# Editing an antibody Fv against glutaredoxin

The target is glutaredoxin from Thermodesulfobacteriota, possibly a single domain of the protein.

Target sequence: MLNRHTLPPERVADARKESLAGEEAWKLLAGAREILVAKGKTYQVFDPRTDSKEAILAQALGRTGNLRAPTLRIGDRLLVGFSDSLYSQLVE

Starting Fv, with VH and VL each numbered sequentially: VH: EVQLVESGGGLVQPGGSLRLSCAASGFTYRIYNSHWVRQAPGKGLEWVASISGNGDSTSYADSVKGRFTISADTSKNTAYLQMNSLRAEDTAVYYCARSTRNRVDFSGQQLHIFQYWGQGTLVTVSS VL: DIQMTQSPSSLSASVGDRVTITCRASQSDDLFVAWYQQKPGKAPKLLIYSDDELHSGVPSRFSGSRSGTDFTLTISSLQPEDFATYYCQQQTYFPLTFGQGTKVEIK

In silico complex, binder last:
Amino acid sequence: MLNRHTLPPERVADARKESLAGEEAWKLLAGAREILVAKGKTYQVFDPRTDSKEAILAQALGRTGNLRAPTLRIGDRLLVGFSDSLYSQLVE
Amino acid sequence: EVQLVESGGGLVQPGGSLRLSCAASGFTYRIYNSHWVRQAPGKGLEWVASISGNGDSTSYADSVKGRFTISADTSKNTAYLQMNSLRAEDTAVYYCARSTRNRVDFSGQQLHIFQYWGQGTLVTVSS
Amino acid sequence: DIQMTQSPSSLSASVGDRVTITCRASQSDDLFVAWYQQKPGKAPKLLIYSDDELHSGVPSRFSGSRSGTDFTLTISSLQPEDFATYYCQQQTYFPLTFGQGTKVEIK
Repeated sequence: MLNRHTLPPERVADARKESLAGEEAWKLLAGAREILVAKGKTYQVFDPRTDSKEAILAQALGRTGNLRAPTLRIGDRLLVGFSDSLYSQLVE
Repeated sequence: EVQLVESGGGLVQPGGSLRLSCAASGFTYRIYNSHWVRQAPGKGLEWVASISGNGDSTSYADSVKGRFTISADTSKNTAYLQMNSLRAEDTAVYYCARSTRNRVDFSGQQLHIFQYWGQGTLVTVSS
Repeated sequence: DIQMTQSPSSLSASVGDRVTITCRASQSDDLFVAWYQQKPGKAPKLLIYSDDELHSGVPSRFSGSRSGTDFTLTISSLQPEDFATYYCQQQTYFPLTFGQGTKVEIK
């Protein structure tokens, strides 16, 4: 659970400016301690050291094979597909 | 390929005991929650018990509390249901099912999505 | 405990018909619902989870929706292989509960 005293989120992927795909997307994802992937009204939590690359990419990449936007970094966590409104719901 | 295989069903007299097993293979996530769901002949589905993938948390339907015990052996990728003090109304096909433990709503509540099912094992409790 | 009241208990329809099955949760609109198909002698099969998310490999004629505590499974154009019993399940709070089932028969 994120705390209001944590570091502010850093936007890592923007729909218009960052197009991370394939191994570049995986390099970013694999470096995280924890990956949260938004899925409708829920999210999935992955640990890249123990969950399979294929399972993570199946959820974190969009139909074009690019990392879903927006993607936020908070410390060593990545939040994939988290709009500002979804992030607000998570930290409330 | 993901598979769940139940075993241990059979005919038992009222008051008897039976232990069901659910062996799993082919899963890509590290931790799954395990569940037992039963279906009496001609009837609907009834959730029976659940255990978290690391074994820390268990839950039971009121109809089986105190009589049934769910457990898991992660080294064997197998879940178990120990059924004691069996009654005629426990007669059913028992399915094992698995859900990922990592799907969460935004309030932090885990969702139990029964994505994987075994083919079931029949338990008959009869004199 | 959250009761799931499923209706109708059975229905008869023709190939090509639109079929709608409803579940109502007895309380709370902060839960999620899954839908399962079960054919005679077989284990249940997941169709829809999280109210409206289609499970991989399930034909697009199946869809789910919700309005408050009312949840709906729709088959847009019934096919012969859709003859089965359908169950809703609330997937959020223990005890996990199923609806009573809806048997769909082809007329």

All structures and binding outcomes here come from prediction, not from measurement.

## Round 1: E to T at VL position 53

Should E be changed to T at VL position 53, in CDR-L2, predicted recognition of the target deteriorates. VL E53 rests against target K39, a strand residue, whereas the threonine variant yields no reliable model of the complex. Threonine is shorter and uncharged, so it may lose both reach and a general attraction to the lysine. The starting design remains the template, the best design so far and the one on which the next edit is made.

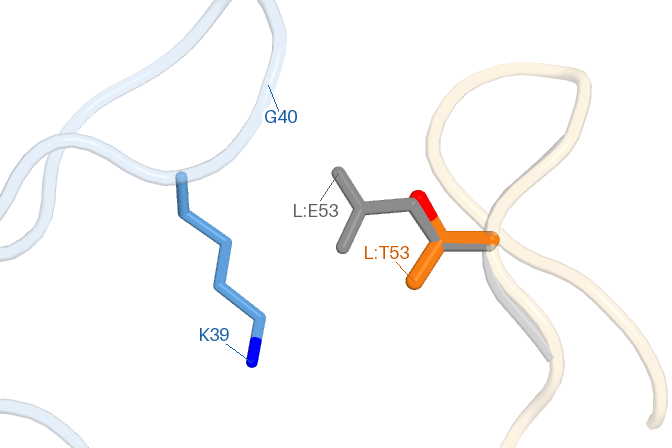
E to T at VL position 53, overlaid on the template's pose, with the old side chain in gray, the new one in orange and target K39 and G40 in blue. Here and below, any dashes link polar atoms that lie close in one sampled model; the description keeps to bonds found in a majority of the models.

## Round 2: Q to D at VH position 115

Changing Q to D at VH position 115, in CDR-H3, renders the binder stickier toward the target in the prediction. Neither residue keeps up any contact with the target, so contacts do not explain the gain. An indirect effect on the shape of the loop is possible. VH D115 joins the template.

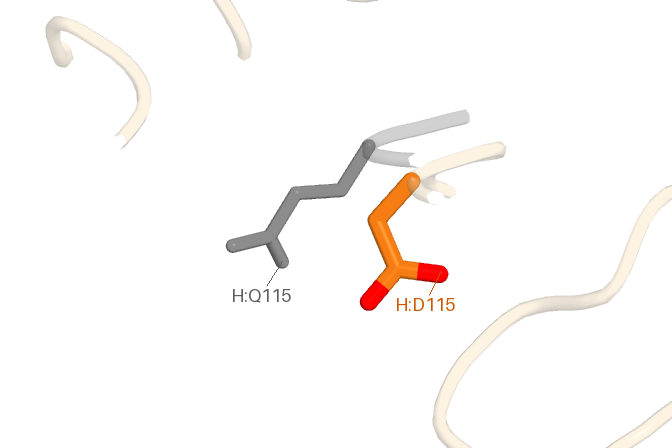
Q to D at VH position 115, with no target residue near enough to be drawn.

## Round 3: L to R at VH position 111

Relative to the template, L to R at VH position 111, in CDR-H3, greatly weakens the predicted association. The leucine lies against target T42, but with arginine the complex cannot be modelled with confidence. Target K39 and K41 are nearby, so a long, positive side chain is probably a poor substitute for a hydrophobic one here. The leucine stays.

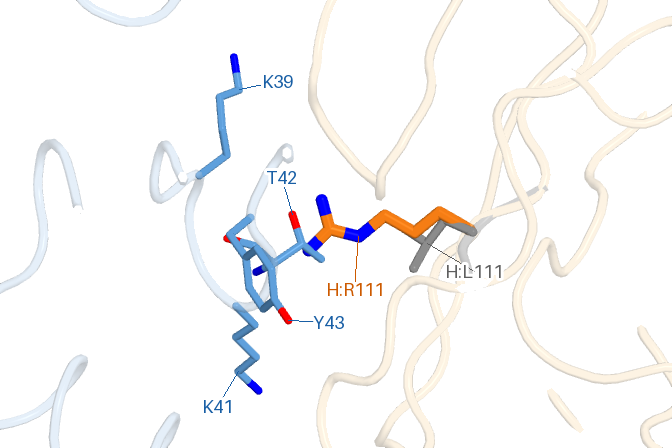
L to R at VH position 111, overlaid on the template's pose beside target K39, K41, T42 and Y43.

## Round 4: V to F at VH position 104

With V to F at VH position 104, in CDR-H3, the binder is predicted to hold the target much more firmly. The valine forms a main-chain hydrogen bond with target Y43 and sits against that residue. Phenylalanine preserves this arrangement and also reaches target V45 and M1.

Side chains along a strand alternate between its faces, so target Y43 and V45 offer a shared, largely nonpolar surface. An aromatic ring plausibly covers it better than a small valine can. The gain comes even though VH R103 loses its packing on target K39 and VH L111 parts from target T42. VH F104 is carried forward.

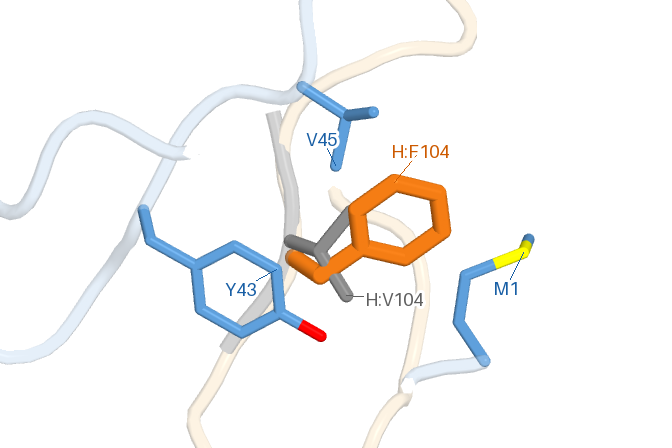
V to F at VH position 104, with target M1, Y43 and V45.

## Round 5: I to K at VH position 31, F to I at VH position 106 and S to T at VL position 50

As long as it includes I to K at VH position 31, F to I at VH position 106 and S to T at VL position 50, the binder is expected to outbind the template.

In CDR-H1, VH I31 only grazes target D51. Lysine forms a salt bridge with that aspartate and both hydrogen-bonds to and lies against target T50, a good chemical match for this polar loop. In CDR-H3, VH F106 spreads over target K41, T42, Y43, F82, L86 and Q89. Isoleucine concentrates its packing on the helix residues L86, Q89 and L90, and its main chain hydrogen-bonds to that of target K41. VL position 50, in CDR-L2, just brushes target T42 with either residue.

Elsewhere, VH L111 regains target T42, while VH R103 stops packing on it. The salt bridge and the new main-chain bond are both plausible contributors, but no edit can be credited alone. All three enter the template.

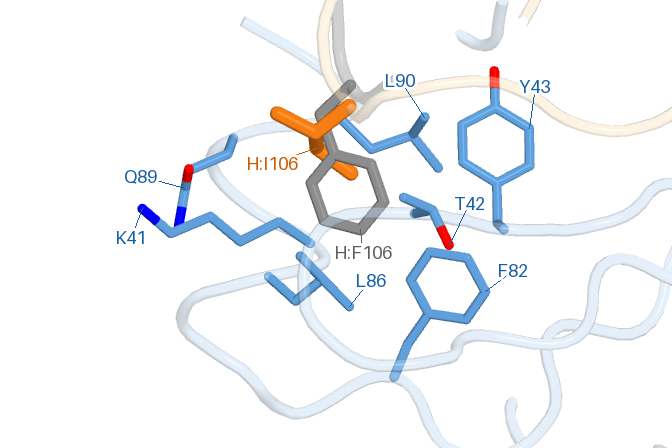
F to I at VH position 106, with target K41, T42, Y43, F82, L86, Q89 and L90.

## Round 6: L to I at VL position 31

Carrying L to I at VL position 31, in CDR-L1, the binder is essentially unchanged in predicted binding. Neither isomer makes lasting contact with the target, which fits the lack of effect. The template keeps leucine.

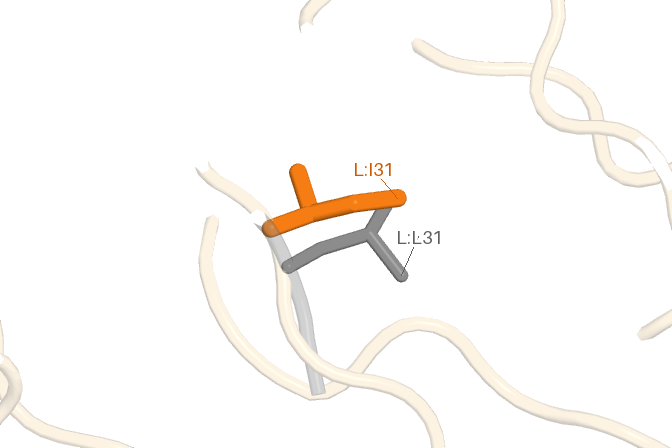
L to I at VL position 31, with no target residue within drawing range.

## Round 7: N to L at VH position 102, D to E at VH position 105 and L to Y at VH position 111

Should N to L at VH position 102, D to E at VH position 105 and L to Y at VH position 111 be made together, predicted recognition deteriorates sharply. No dependable pose emerges, so only the old contacts can guide interpretation.

VH N102 pairs its main chain with target V45, packs against it and uses its side-chain amide to hydrogen-bond to the V45 backbone. Leucine cannot supply that side-chain bond. VH D105 lightly touches target K41, T42 and Y43, and glutamate carries the same charge farther out. Tyrosine brings a larger ring and a hydroxyl to where VH L111 meets target T42. Any of these CDR-H3 edits could be responsible, and none is kept.

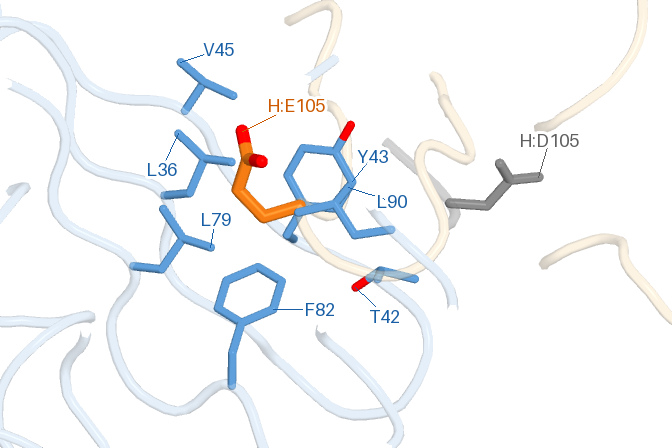
D to E at VH position 105, overlaid on the template's pose among target L36, T42, Y43, V45, L79, F82 and L90.

## Round 8: G to P at VH position 108

Changing G to P at VH position 108, in CDR-H3, leaves the binder far less sticky toward the target in the prediction. The glycine skims target M1 and Y43, and the proline variant has no trustworthy pose. Glycine needs little room and permits backbone angles that proline forbids, so either crowding or a reshaped loop could explain the loss. The template is unchanged.

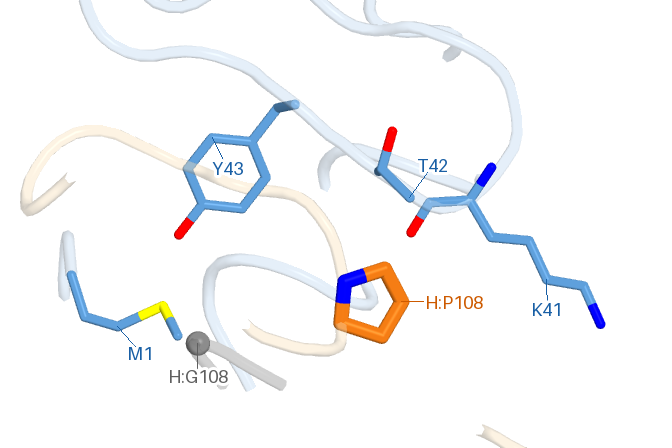
G to P at VH position 108, overlaid on the template's pose near target M1, K41, T42 and Y43.

## Round 9: N to E at VH position 102, G to N at VH position 108 and F to L at VL position 32

Relative to the template, the combination of N to E at VH position 102, G to N at VH position 108 and F to L at VL position 32 greatly weakens the predicted association.

VH E102 retains the main-chain pairing with target V45 but loses the side-chain bond and the packing there. It also places a negative charge close to target D51, which should repel it. VH N108 gains a hydrogen bond to target Y43, though at the price of glycine's flexibility. In CDR-L1, VL F32 rests on target T42, which leucine scarcely reaches. The new hydrogen bond does not rescue the combination, and this round cannot apportion the damage. The edits are set aside.

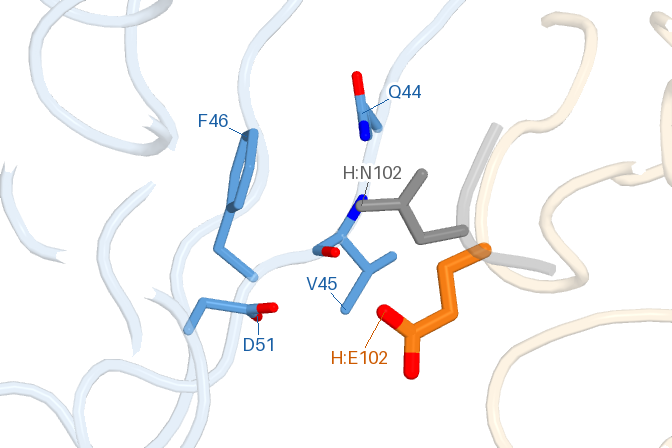
N to E at VH position 102, with target Q44, V45, F46 and D51.

## Round 10: R to D at VH position 103, F to V at VH position 104 and I to F at VH position 106

With R to D at VH position 103, F to V at VH position 104 and I to F at VH position 106, the binder is predicted to hold the target much less firmly.

VH R103 hydrogen-bonds to target T42 and lies along target Q44, whereas the shorter aspartate only hydrogen-bonds to Q44. The other edits restore starting residues. VH V104 keeps its hold on target Y43 but no longer reaches V45. VH F106 spreads back over target K41, T42 and Y43, giving up the main-chain bond to K41 and the contact with L90.

Around them, VH N102 gains a hydrogen bond to target D51, and VL Y49 packs against and hydrogen-bonds to target K39 as VL E53 leaves it. These additions do not compensate. Round 4 suggests that losing VH F104 is part of the cost, but the shares of the other edits are unknown. The template stands.

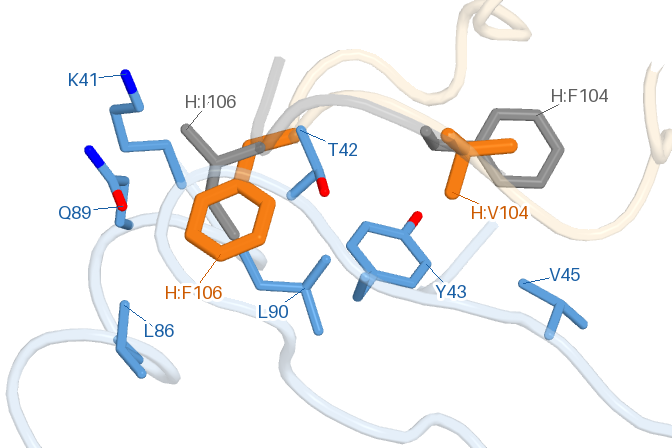
I to F at VH position 106 and F to V at VH position 104, with target K41, T42, Y43, V45, L86, Q89 and L90.

## Round 11: F to Y at VL position 32

As long as F to Y at VL position 32 is the only edit, the binder is expected to track the template closely. Both rings lie against target T42, and the added hydroxyl finds no partner on the target. Phenylalanine is retained.

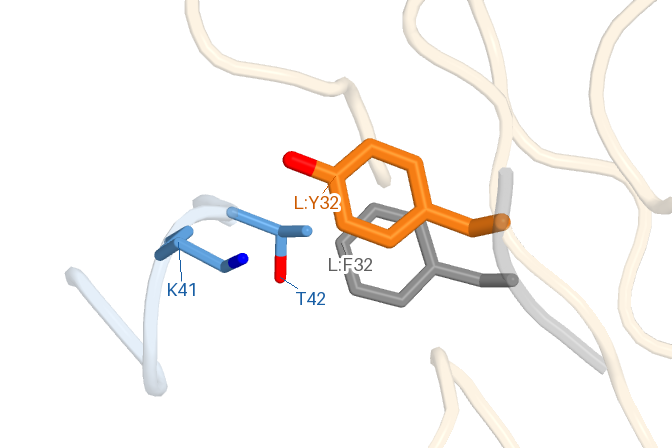
F to Y at VL position 32, with target K41 and T42.

## Round 12: G to I at VH position 108

Carrying G to I at VH position 108, the binder is severely impaired in predicted binding. The glycine's light touch on target M1 and Y43 gives way to a complex that cannot be confidently placed. Proline and isoleucine each fail here alone, and asparagine fails in combination, which suggests that the loop needs glycine's small size or backbone freedom. Glycine stays.

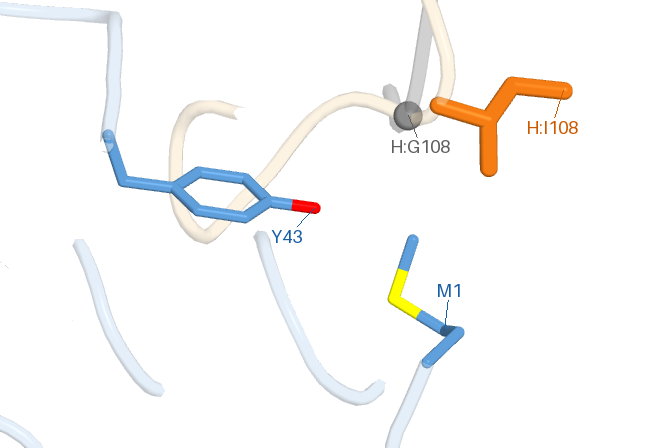
G to I at VH position 108, overlaid on the template's pose near target M1 and Y43.

## Round 13: L to F at VH position 111

Should L be changed to F at VH position 111, predicted recognition continues about unaltered. Phenylalanine sits against target T42 as leucine does. Since a large hydrophobic residue is accepted, the trouble with arginine in round 3 may lie more in charge than in bulk, although that round uses an earlier template.

VL E53 loses its contact with target K39 at no evident cost, so that contact alone is unlikely to explain round 1. The template keeps VH L111.

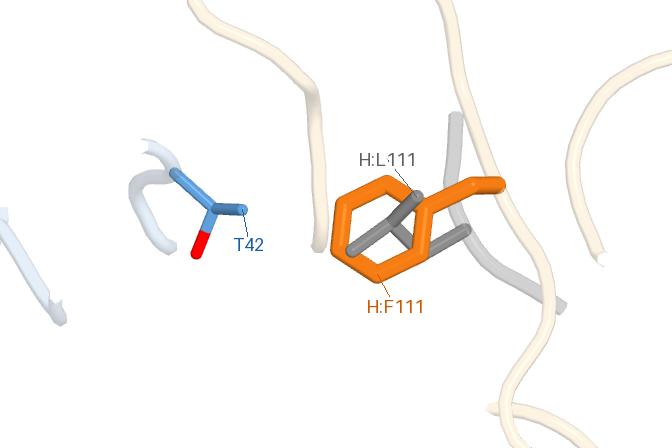
L to F at VH position 111, with target T42.

## Round 14: N to V at VH position 102

Changing N to V at VH position 102 makes the binder less sticky toward the target in the prediction. Valine maintains the main-chain pairing with target V45 and packs against both Q44 and V45, but it cannot hydrogen-bond through its side chain. The extra packing apparently fails to repay the lost bond to the V45 backbone. The leucine and glutamate variants of rounds 7 and 9 fit this reading, although both carry other edits. Asparagine is kept.

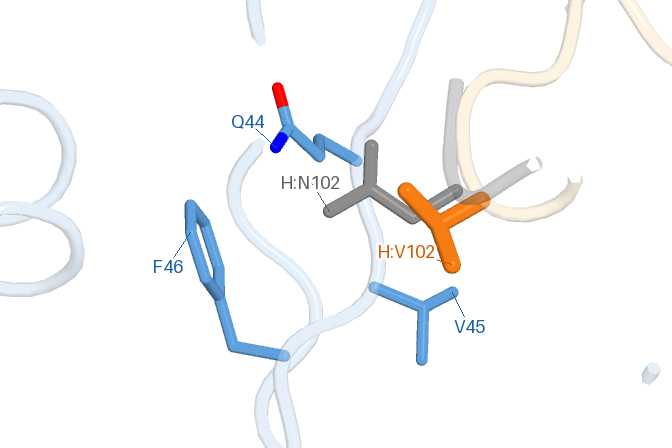
N to V at VH position 102, with target Q44, V45 and F46.

## Round 15: F to L at VL position 32

Relative to the template, F to L at VL position 32 does not appreciably alter the predicted association. The packing shifts from target T42 to target K41. That lysine also gains packing and a salt bridge from VL D51, but comes close to the like-charged VL R66, so gains and losses may cancel. Because this edit is neutral alone, the loss in round 9 more probably arises from the VH edits. The template is unchanged.

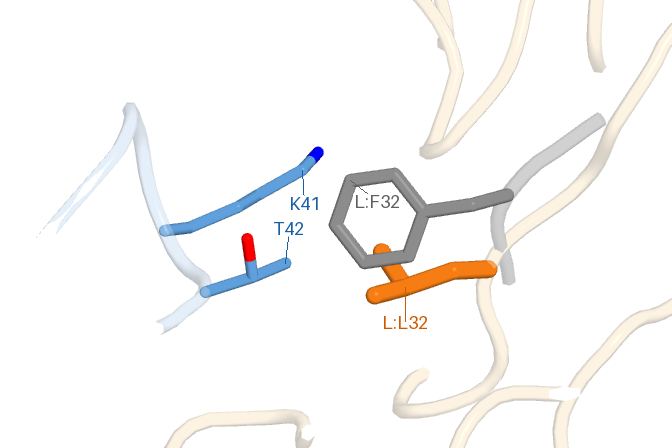
F to L at VL position 32, with target K41 and T42.

## Round 16: D to F at VH position 105

With D to F at VH position 105, the binder is predicted to hold the target far less firmly. The aspartate has only glancing contact with target K41, T42 and Y43, yet the phenylalanine variant gives no reliable pose. Such light contacts do not explain so large a loss. A short, polar side chain may help shape the loop between VH F104 and VH I106, an idea compatible with the glutamate variant of round 7. Aspartate remains.

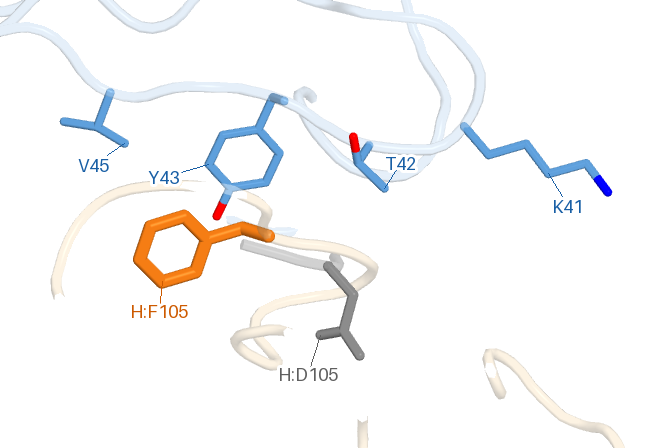
D to F at VH position 105, with target K41, T42, Y43 and V45.

## The resulting design

The best design overall is the template established in round 5. It carries I to K at position 31, V to F at position 104, F to I at position 106 and Q to D at position 115 in VH, and S to T at position 50 in VL. It is predicted to bind far better than the starting Fv, and its interface is modelled with confidence.

Final sequence: VH: EVQLVESGGGLVQPGGSLRLSCAASGFTYRKYNSHWVRQAPGKGLEWVASISGNGDSTSYADSVKGRFTISADTSKNTAYLQMNSLRAEDTAVYYCARSTRNRFDISGQQLHIFDYWGQGTLVTVSS VL: DIQMTQSPSSLSASVGDRVTITCRASQSDDLFVAWYQQKPGKAPKLLIYTDDELHSGVPSRFSGSRSGTDFTLTISSLQPEDFATYYCQQQTYFPLTFGQGTKVEIK

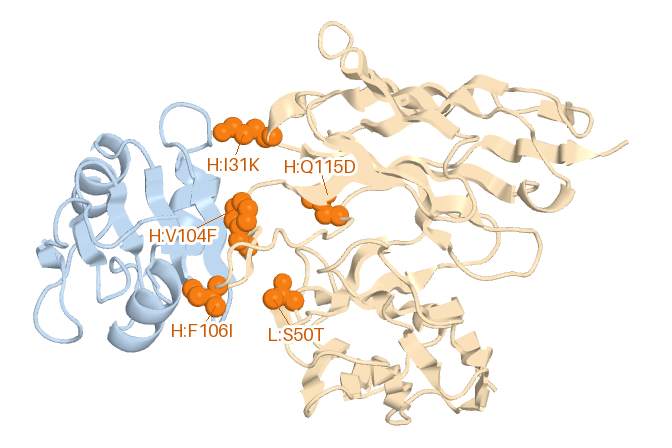
The whole final complex, with the target in pale blue, the binder in pale orange and the side chains that differ from the start as orange spheres.

## What this target wants from a binder

The predictions favor a CDR-H3 that runs alongside target K41 to V45, with main-chain hydrogen bonds from VH positions 102, 104 and 106. The clearest side-chain preferences are an asparagine at VH position 102, to bond with the backbone of target V45, and an aromatic ring at VH position 104, to cover target Y43 and V45.

The favored design also sets VH I106 against the target helix at L86, Q89 and L90, VH K31 against target T50 and D51, and VH R103 across target T42 and Q44. These choices are supported only by combined edits. VH D115 helps without touching the target, and VL E53 is preferred to threonine for uncertain reasons. At the rim there is latitude: VH position 111 accepts leucine or phenylalanine, and VL position 32 accepts phenylalanine, tyrosine or leucine.

The predictions argue against replacing VH G108, putting a bulky hydrophobic residue in place of VH D105, introducing arginine at VH position 111 and, more tentatively, bringing a negative charge close to target D51. Residues that hardly touch the target can still matter greatly, probably because they shape the loop that carries the interface.